Designing a nanobody against a Synechococcus peptidase

This site on a Synechococcus peptidase poses a mixed chemical problem: strands rich in valine, alanine and leucine lie alongside charged arginine and glutamate side chains. A binder has to cover greasy surface without leaving polar groups stranded. The structures and binding effects described here are all predictions, and none has been measured.

Target sequence: MLFFCGRRRVMQVEGYSMWPTLKPKDRVIVRPHNQHSELPAIGAIVVCIHPQQPSRRVIKRLSAVADHQLTILGDCPDASTDSREWGRIPRGHLIGEVVALVTRPLEQGS

Starting nanobody: QVQLVESGGGLVQPGRSLRLSCAASGYTVIFPNMAWYRQAPGKQRELVASIYLGAPPDYADSVKGRFTISRDNGKNTVYLQMNSLKPEDTAVYYCNVASGEYWGQGTQVTVSS

A model of the two together, with the target as the first chain:
């Protein structure tokens, strides 16, 4: 269930590109972006369309914005394919910003 | 329901220090973005400092070298250490999380002789 206003999506992290900031199986709440919205700030964790596989989504850190294009980088370079290989990607590929990491509510014990 | 509680504001002489804190309560989440904004009378609210989980902090030029933002993820708490305070720093300081979604009530900082 989403606890933030507006349309939010819960997504699960796969892979290690954002390790140790995000780990596999972490759940995140994503605030959707449309092309008329302001971009997230530099340093934000973002979800984008994969630049060469439109059905795929990637989760990375927004490192730079220039000329309607984004530089997105994983926090773990050895485990990330990102703008170091792809170059800049179109801002239209931005899906949204991670605004919360879900903690486990039932970790209270017995 | 998200509740943000700022503390640490007050009246101080120029050159002194204050430490602001903001605790987020009522959550089962960690916020990647935590930030401090300020608003002086008759002016627009402006970003003072921002910190994203796993990234270096970012600061307004007017406070670089004097203010330090930090966070304690275990307590969902963000801090602002304000050193070498100037009269120009006088404002209501607001805590913000979730990149603009949730705001505290604000705490007054007044720097005056």
């Amino acid at each position: 269930m989403l606890f933030f206003c507006g349309r939010r999506r819960v997504m699960q992290v796969e892979g290690y590109s954002m390790w140790p900031t995000l780990k596999p199986k972490d759940r995140v709440i994503v605030r959707p972006h449309n092309q008329h919205s302001e971009l997230p700030a530099i340093g934000a964790i973002v979800v984008c369309i994969h630049p060469q596989q439109p059905s795929r989504r990637v989760i990375k850190r927004l490192s730079a914005v220039a000329d309607h294009q984004l530089t997105i980088l994983g926090d773990c370079p050895d485990a990330s394919t990102d703008s170091r290989e792809w170059g800049r990607i179109p801002r239209g590929h931005l899906i949204g910003e991670v605004v919360a990491l879900v903690t486990r509510p039932l970790e209270q014990g017995s | 329901q998200v509740q943000l509680v700022e503390s640490g504001g007050g009246l101080v002489q120029p050159g002194r220090s204050l430490r602001l804190s903001c605790a987020a309560s009522g959550y089962t989440v960690i916020f990647p973005n935590m930030a401090w904004y300020r608003q002086a009378p008759g002016k627009q609210r402006e970003l003072v400092a921002s910190i994203y989980l796993g990234a270096p902090p970012d600061y307004a030029d007017s406070v670089k070298g004097r203010f330090t933002i930090s966070r304690d993820n275990g307590k969902n708490t963000v801090y602002l250490q304000m050193n070498s305070l100037k009269p120009e720093d006088t404002a209501v300081y607001y805590c913000n999380v979730a990149s603009g979604e949730y705001w505290g009530q604000g705490t007054q900082v007044t720097v005056s002789s």

Residues are numbered sequentially along each chain, not by an antibody scheme. Substitutions are always in the nanobody, whose binding loops are CDR1, CDR2 and CDR3. Each round is compared with the baseline, the best design so far.

1. Q: Does Val29Ile weaken binding? A: No, predicted binding looks unaffected. Val29 in CDR1 rests against target Ala100 and Leu101, whereas the longer isoleucine only grazes them. The nanobody's Phe31 picks up contact with target Ala100, which may compensate. The starting design remains the baseline.

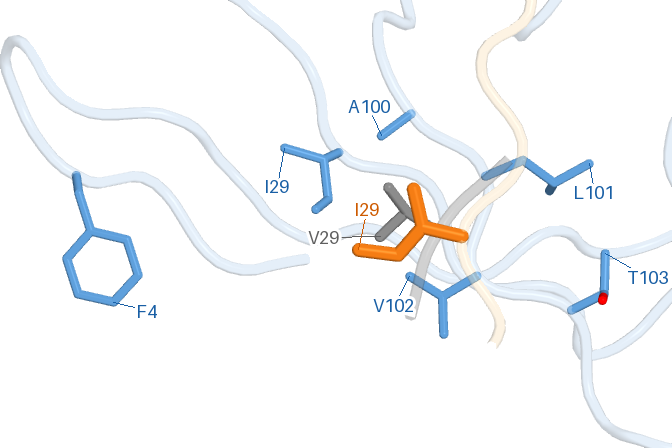
Val29Ile near target Ala100 and Leu101, with the old side chain gray, the new one orange and target residues blue. Each close-up shows one of several predicted models, with close polar atoms joined by dashes; some don't hold up in repeat predictions, and the text doesn't count them.

2. Q: If Val29Gly, Tyr52Lys and Ala98Gly were made, would binding suffer? A: No, it is predicted to hold steady. Gly29 loses most of valine's packing, Lys52 in CDR2 keeps only target Gly43 of tyrosine's partners, and Gly98 in CDR3 gives up a backbone hydrogen bond to target Arg31. The nanobody shifts, and its Tyr27 and Phe31 settle against target Ala100, perhaps offsetting the losses. The baseline stays.

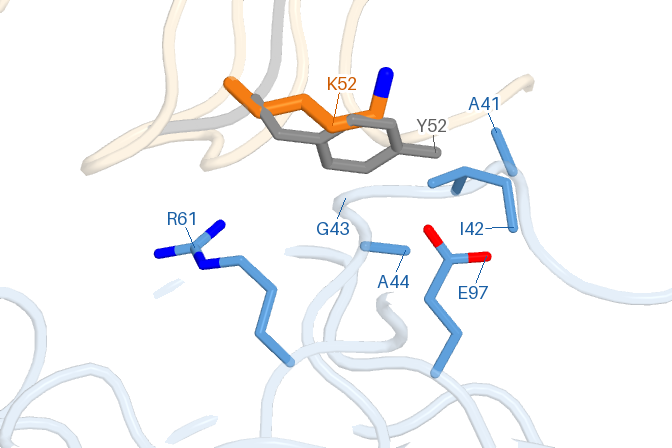
Tyr52Lys with target Ala41, Gly43, Ala44 and Glu97.

3. Q: Does the Asn33Gln variant represent an improvement in binding? A: Yes, a predicted improvement. Neither amide at this CDR1 position makes steady contact with the target, and the nanobody's Tyr52 loses its hydrogen bond to target Glu97, so the contacts do not explain the gain. Gln33 is carried forward in the new baseline.

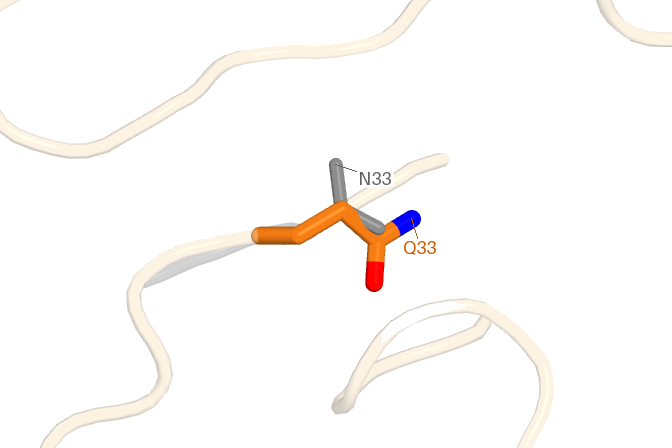
Asn33Gln, with no target residue close enough to be drawn.

4. Q: Say whether Pro32Gly, Tyr52Lys and Gly54Tyr together raise binding. A: They don't; predicted binding falls sharply. In the baseline, Pro32 lies against target Val98, Val99 and Ala100, Tyr52 covers target Ala41, Gly43 and Ala44, and Gly54 skims the surface. The variant has no reliable placement on the target. Lys52 was tolerated in round 2, so suspicion falls on the other two, though neither is isolated.

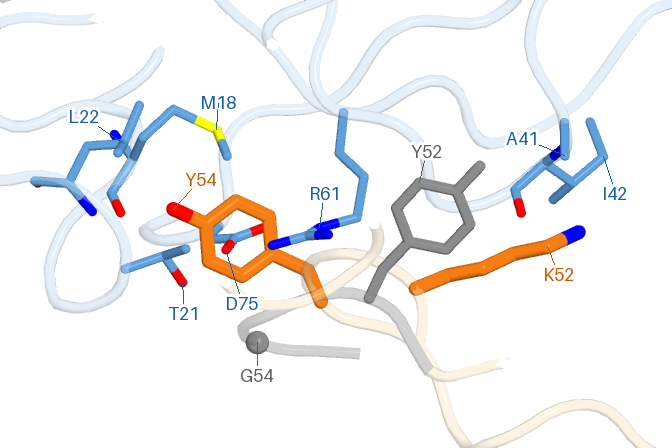
Gly54Tyr and Tyr52Lys, laid onto the baseline's pose, with target Thr21, Ala41, Arg61 and Asp75.

5. Q: Does Gly54Ser weaken binding? A: Yes, the predicted loss is large. Gly54 in CDR2 just brushes target Thr21, Arg61 and Asp75. Serine gains a hydrogen bond to that arginine, but the neighboring Leu53 loses its own backbone bond to it. Glycine may permit a loop shape that residues with side chains cannot easily adopt, so it stays.

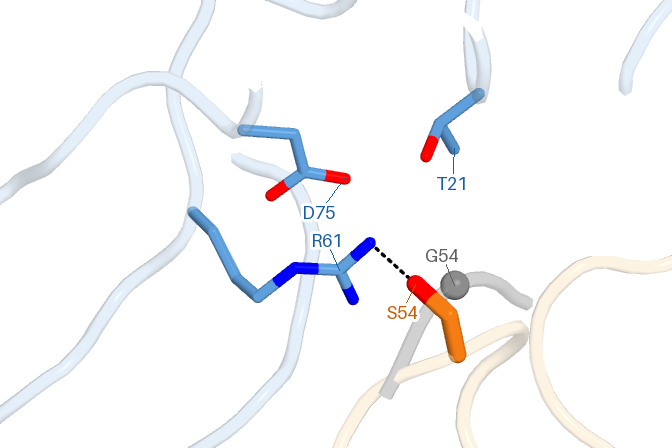
Gly54Ser with target Thr21, Arg61 and Asp75.

6. Q: If Thr28Arg, Tyr52Met and Ala98Lys were made, would binding suffer? A: Yes, it is predicted to suffer badly. Arg28 loses threonine's hydrogen bonds to target Thr103, and Met52 no longer reaches target Ala41. Lys98 replaces a backbone bond to target Arg31 with a nearby positive charge, which should repel it. The nanobody's Ser99 also loses its bond to target Glu97. Any of these could contribute, and none of the substitutions is kept.

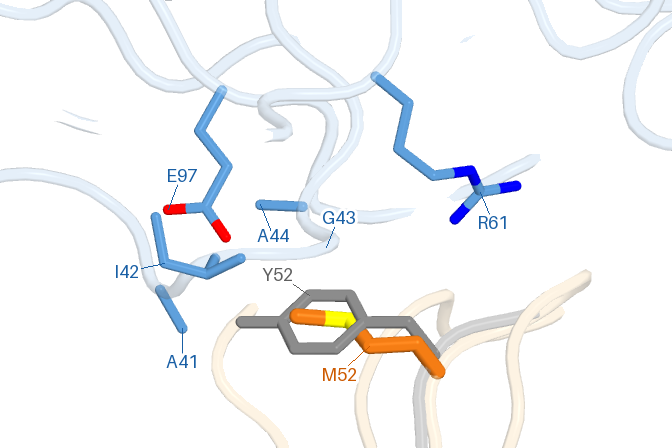
Tyr52Met with target Ala41, Gly43 and Ala44.

7. Q: Does the variant with Thr28Ser, Ala55Gly and Asp58Asn represent an improvement? A: No; predicted binding is neither better nor worse. Ser28 keeps the backbone pairing with target Thr103 but drops a second hydrogen bond. Gly55 lacks the methyl group that leaned on target Arg61, and position 58 has no steady contact either way. The nanobody's Tyr102 gains packing against target Leu2. The baseline is unchanged.

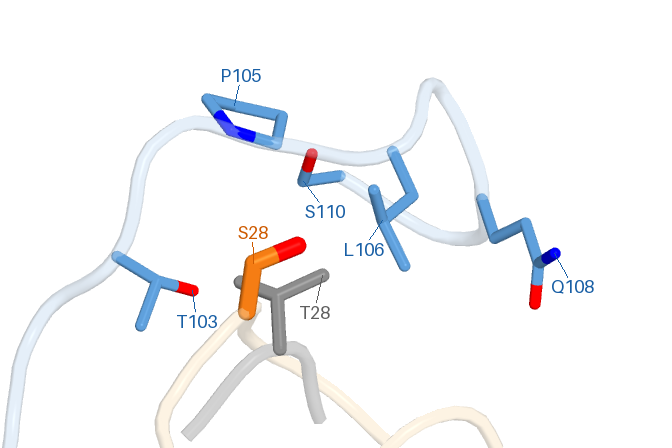
Thr28Ser with target Thr103, Pro105 and Leu106.

8. Q: Say whether Leu53Phe, Gly100Arg and Glu101Leu together raise binding. A: They don't; they lower it greatly in the prediction. Phe53 keeps leucine's contacts and adds target Leu101, while Arg100 forms a new salt bridge with target Glu38. The nanobody's new Leu101 still touches target Phe4 but cannot make glutamate's salt bridges to target Arg8 and Arg31. Losing that charge pairing plausibly outweighs the gains, though it is not tested alone.

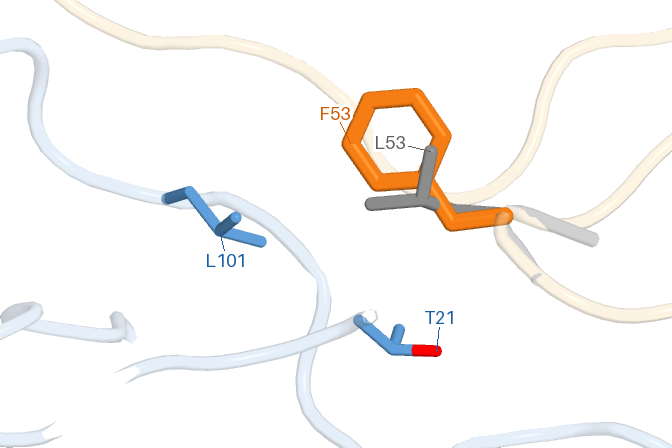
Leu53Phe with target Thr21 and Leu101.

9. Q: Do Gly54Tyr, Ala98Phe and Tyr102Thr weaken binding? A: Yes, by a wide predicted margin. Tyr54 gains packing against target Thr21, Phe98 keeps the backbone bond to target Arg31, and Thr102 loses a faint contact with target Leu2. Elsewhere, the nanobody's Tyr52 regains its bond to target Glu97, but Thr28 loses both bonds to target Thr103. Replacing Gly54 is again a suspect, and the baseline stands.

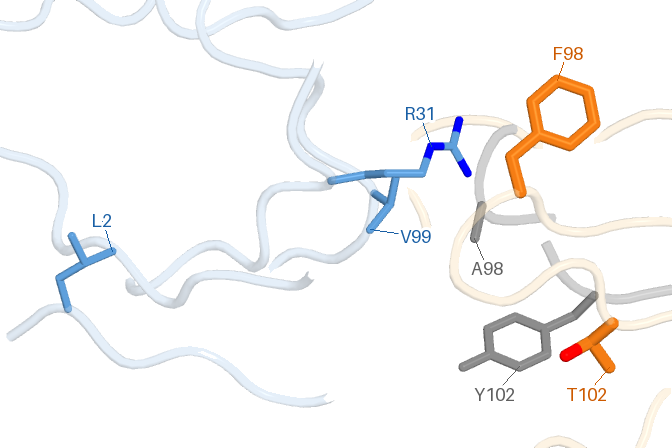
Ala98Phe and Tyr102Thr with target Leu2, Arg31 and Val99.

10. Q: If Tyr52Gln were made, would binding suffer? A: No, it is expected to hold steady. Glutamine still covers target Gly43 and Ala44, though not Ala41, so an aromatic ring seems dispensable here. The nanobody's Glu101 gains a hydrogen bond to the backbone of target Cys5, while Ile30 slips off target Thr103. Tyr52 stays in the baseline.

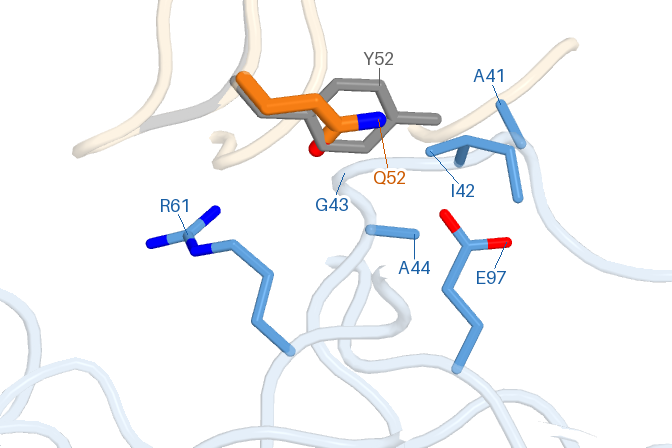
Tyr52Gln with target Ala41, Gly43 and Ala44.

11. Q: Does the variant with Thr28Ile, Tyr52His and Tyr102Phe represent an improvement? A: No; computed binding is about level. Ile28 keeps both hydrogen bonds to target Thr103, which suggests that they need no hydroxyl on the nanobody's side. His52 covers target Gly43 and Ala44 as glutamine did, and Phe102 trades a light touch on target Leu2 for packing against Phe4. None is carried forward.

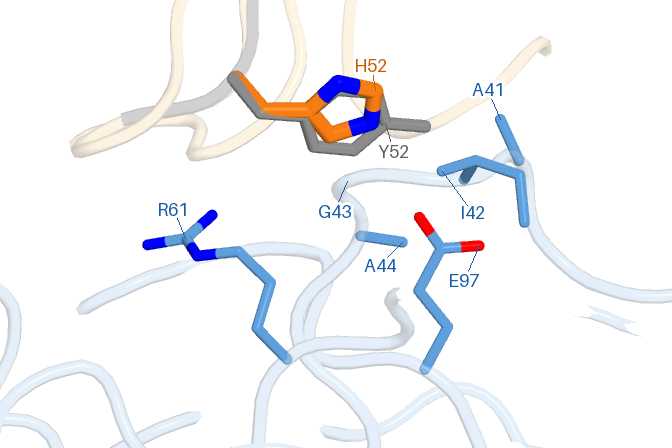
Tyr52His with target Ala41, Gly43 and Ala44.

12. Q: Say whether Thr28Ser, Ile30Gln and Pro32Ile together raise binding. A: They do, according to the prediction. Ser28 retains both bonds to target Thr103, and Gln30 keeps its backbone pairing with target Leu101 while losing isoleucine's packing on Thr103. Ile32 preserves proline's contacts with target Val98, Val99 and Ala100, reaches target Ile45, and adds a backbone hydrogen bond with Val99.

Unlike proline, isoleucine has a backbone NH to donate, and its branched, nonpolar side chain suits a strand lying on a greasy patch. That makes it a likely contributor, although no variant isolates it. All three substitutions enter the new baseline.

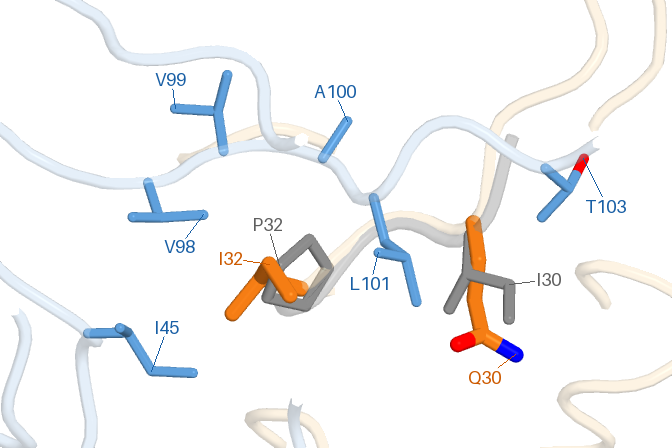
Pro32Ile and Ile30Gln with target Ile45, Val99, Leu101 and Thr103.

13. Q: Do Ser28Asn, Gln30Ile and Ala55Gly weaken binding? A: No, modelled binding looks unaffected. Asn28 and Ile30 keep the backbone bonds to target Thr103 and Leu101, and Ile30 adds packing against both. Gly55 loosens the contact with target Arg61, and the nanobody's Tyr52 leaves target Ala41. The main chain at 28 and 30 appears to matter more than these side chains. The baseline holds.

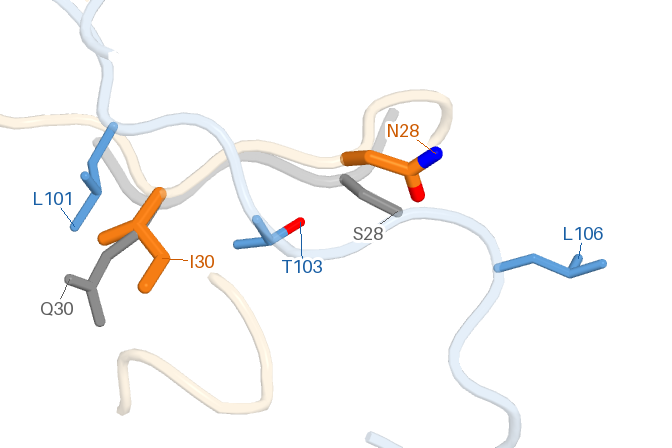
Ser28Asn and Gln30Ile with target Leu101, Thr103 and Leu106.

14. Q: If Ile32Leu, Leu53Arg and Gly54Glu were made, would binding suffer? A: Yes, severely in the prediction, which yields no trustworthy bound arrangement. Leucine changes the branching at the hydrophobic patch, Arg53 puts a positive charge where leucine touched target Thr21 and bonded to Arg61, and Glu54 replaces the sensitive glycine. Their effects cannot be separated, and all three are dropped.

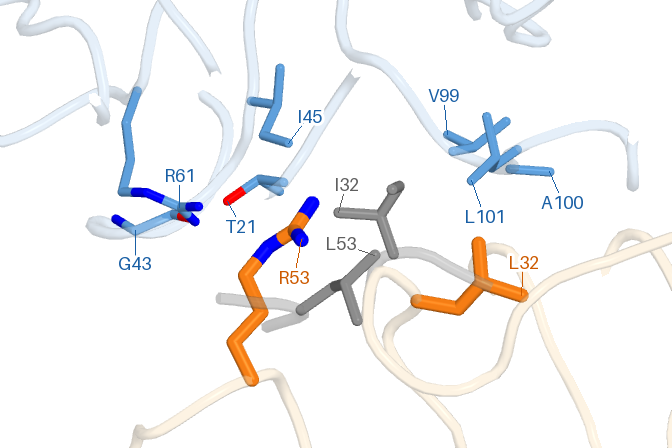
Ile32Leu and Leu53Arg with target Thr21, Ile45, Arg61 and Val99.

15. Q: Does the Ser99Gly variant represent an improvement? A: No, a large predicted regression. Ser99 in CDR3 bonds to target Arg31 through its backbone and also hydrogen-bonds to target Glu97. With glycine, the nanobody cannot be placed with confidence. Removing the hydroxyl and loosening the loop may both unsettle this polar anchor, so serine stays.

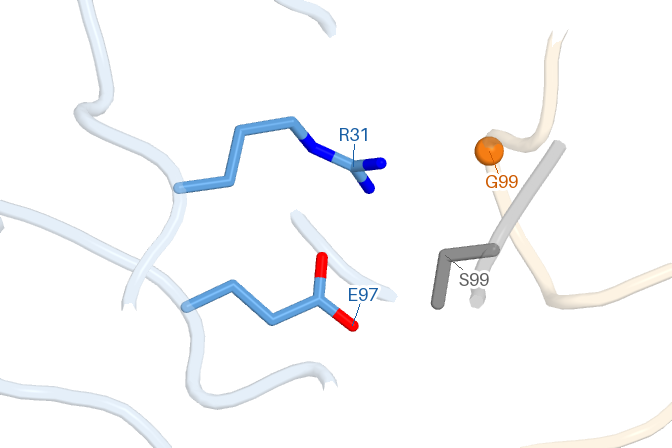
Ser99Gly, laid onto the baseline's pose, with target Arg31 and Glu97.

16. Q: Say whether Tyr102Leu raises binding. A: It doesn't; predicted binding is flat. Tyr102 in CDR3 sits against target Leu2, while leucine only grazes target Phe3. The nanobody's Val29 and Phe31 gain contact with that phenylalanine, suggesting that the target's N-terminal segment can settle in more than one way. The baseline keeps tyrosine.

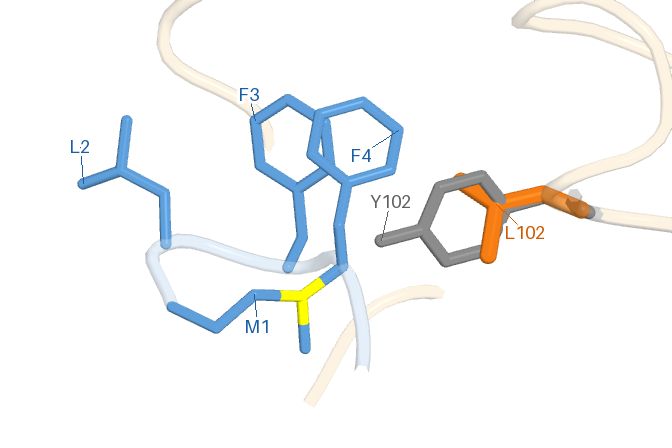
Tyr102Leu with target Leu2, Phe3 and Phe4.

17. Q: Does Ile32Trp weaken binding? A: Yes, predicted binding drops steeply. Isoleucine fits against target Ile45, Val98, Val99 and Ala100, but the tryptophan variant finds no convincing position on the target. Its broad ring system is probably too bulky for the space, despite being hydrophobic. Ile32 stays.

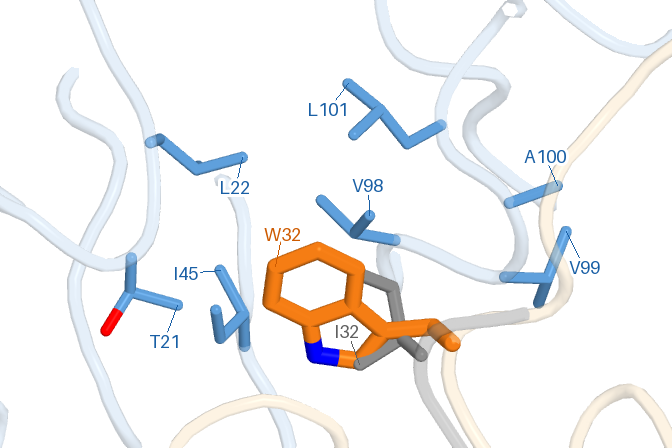
Ile32Trp with target Ile45, Val98, Val99 and Ala100.

The best design overall comes from round 12 and carries Thr28Ser, Ile30Gln, Pro32Ile and Asn33Gln. It is predicted to bind far better than the start, with a confidently modelled interface.

Final nanobody: QVQLVESGGGLVQPGRSLRLSCAASGYSVQFIQMAWYRQAPGKQRELVASIYLGAPPDYADSVKGRFTISRDNGKNTVYLQMNSLKPEDTAVYYCNVASGEYWGQGTQVTVSS

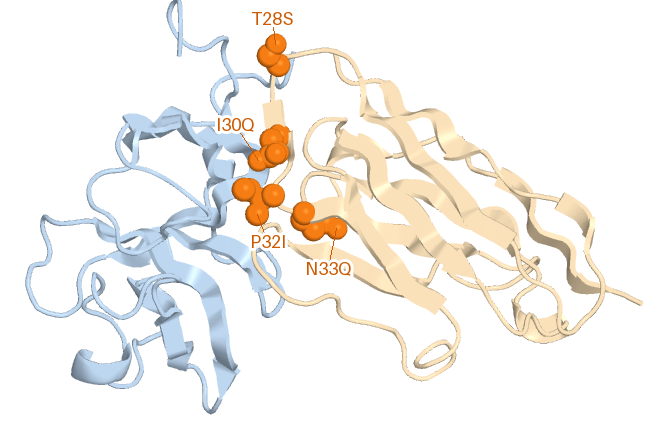
The whole final complex, with the target pale blue, the nanobody pale orange and side chains that differ from the start as orange spheres.

What does this target want from a binder? The predictions favor a CDR1 whose backbone at 28, 30 and 32 pairs with target Thr103, Leu101 and Val99. Positions 28 and 30 accept several side chains, while 32 does best with a medium, branched, nonpolar isoleucine. Glutamine is preferred to asparagine at 33, for reasons the contacts leave open.

In CDR2, the predictions favor keeping Gly54, with Leu53 against target Thr21 and its backbone bonded to Arg61. In CDR3, they favor Ser99 linking target Arg31 and Glu97, a small residue at 98, and an acidic side chain at 101 facing target Arg8 and Arg31. Positions 29, 52 and 102 are more forgiving.

The clearest things to avoid are tryptophan at 32, a side chain at 54 and glycine at 99. Positive charge near target Arg31 and loss of the acid at 101 also look unfavorable, though both appear only alongside other substitutions.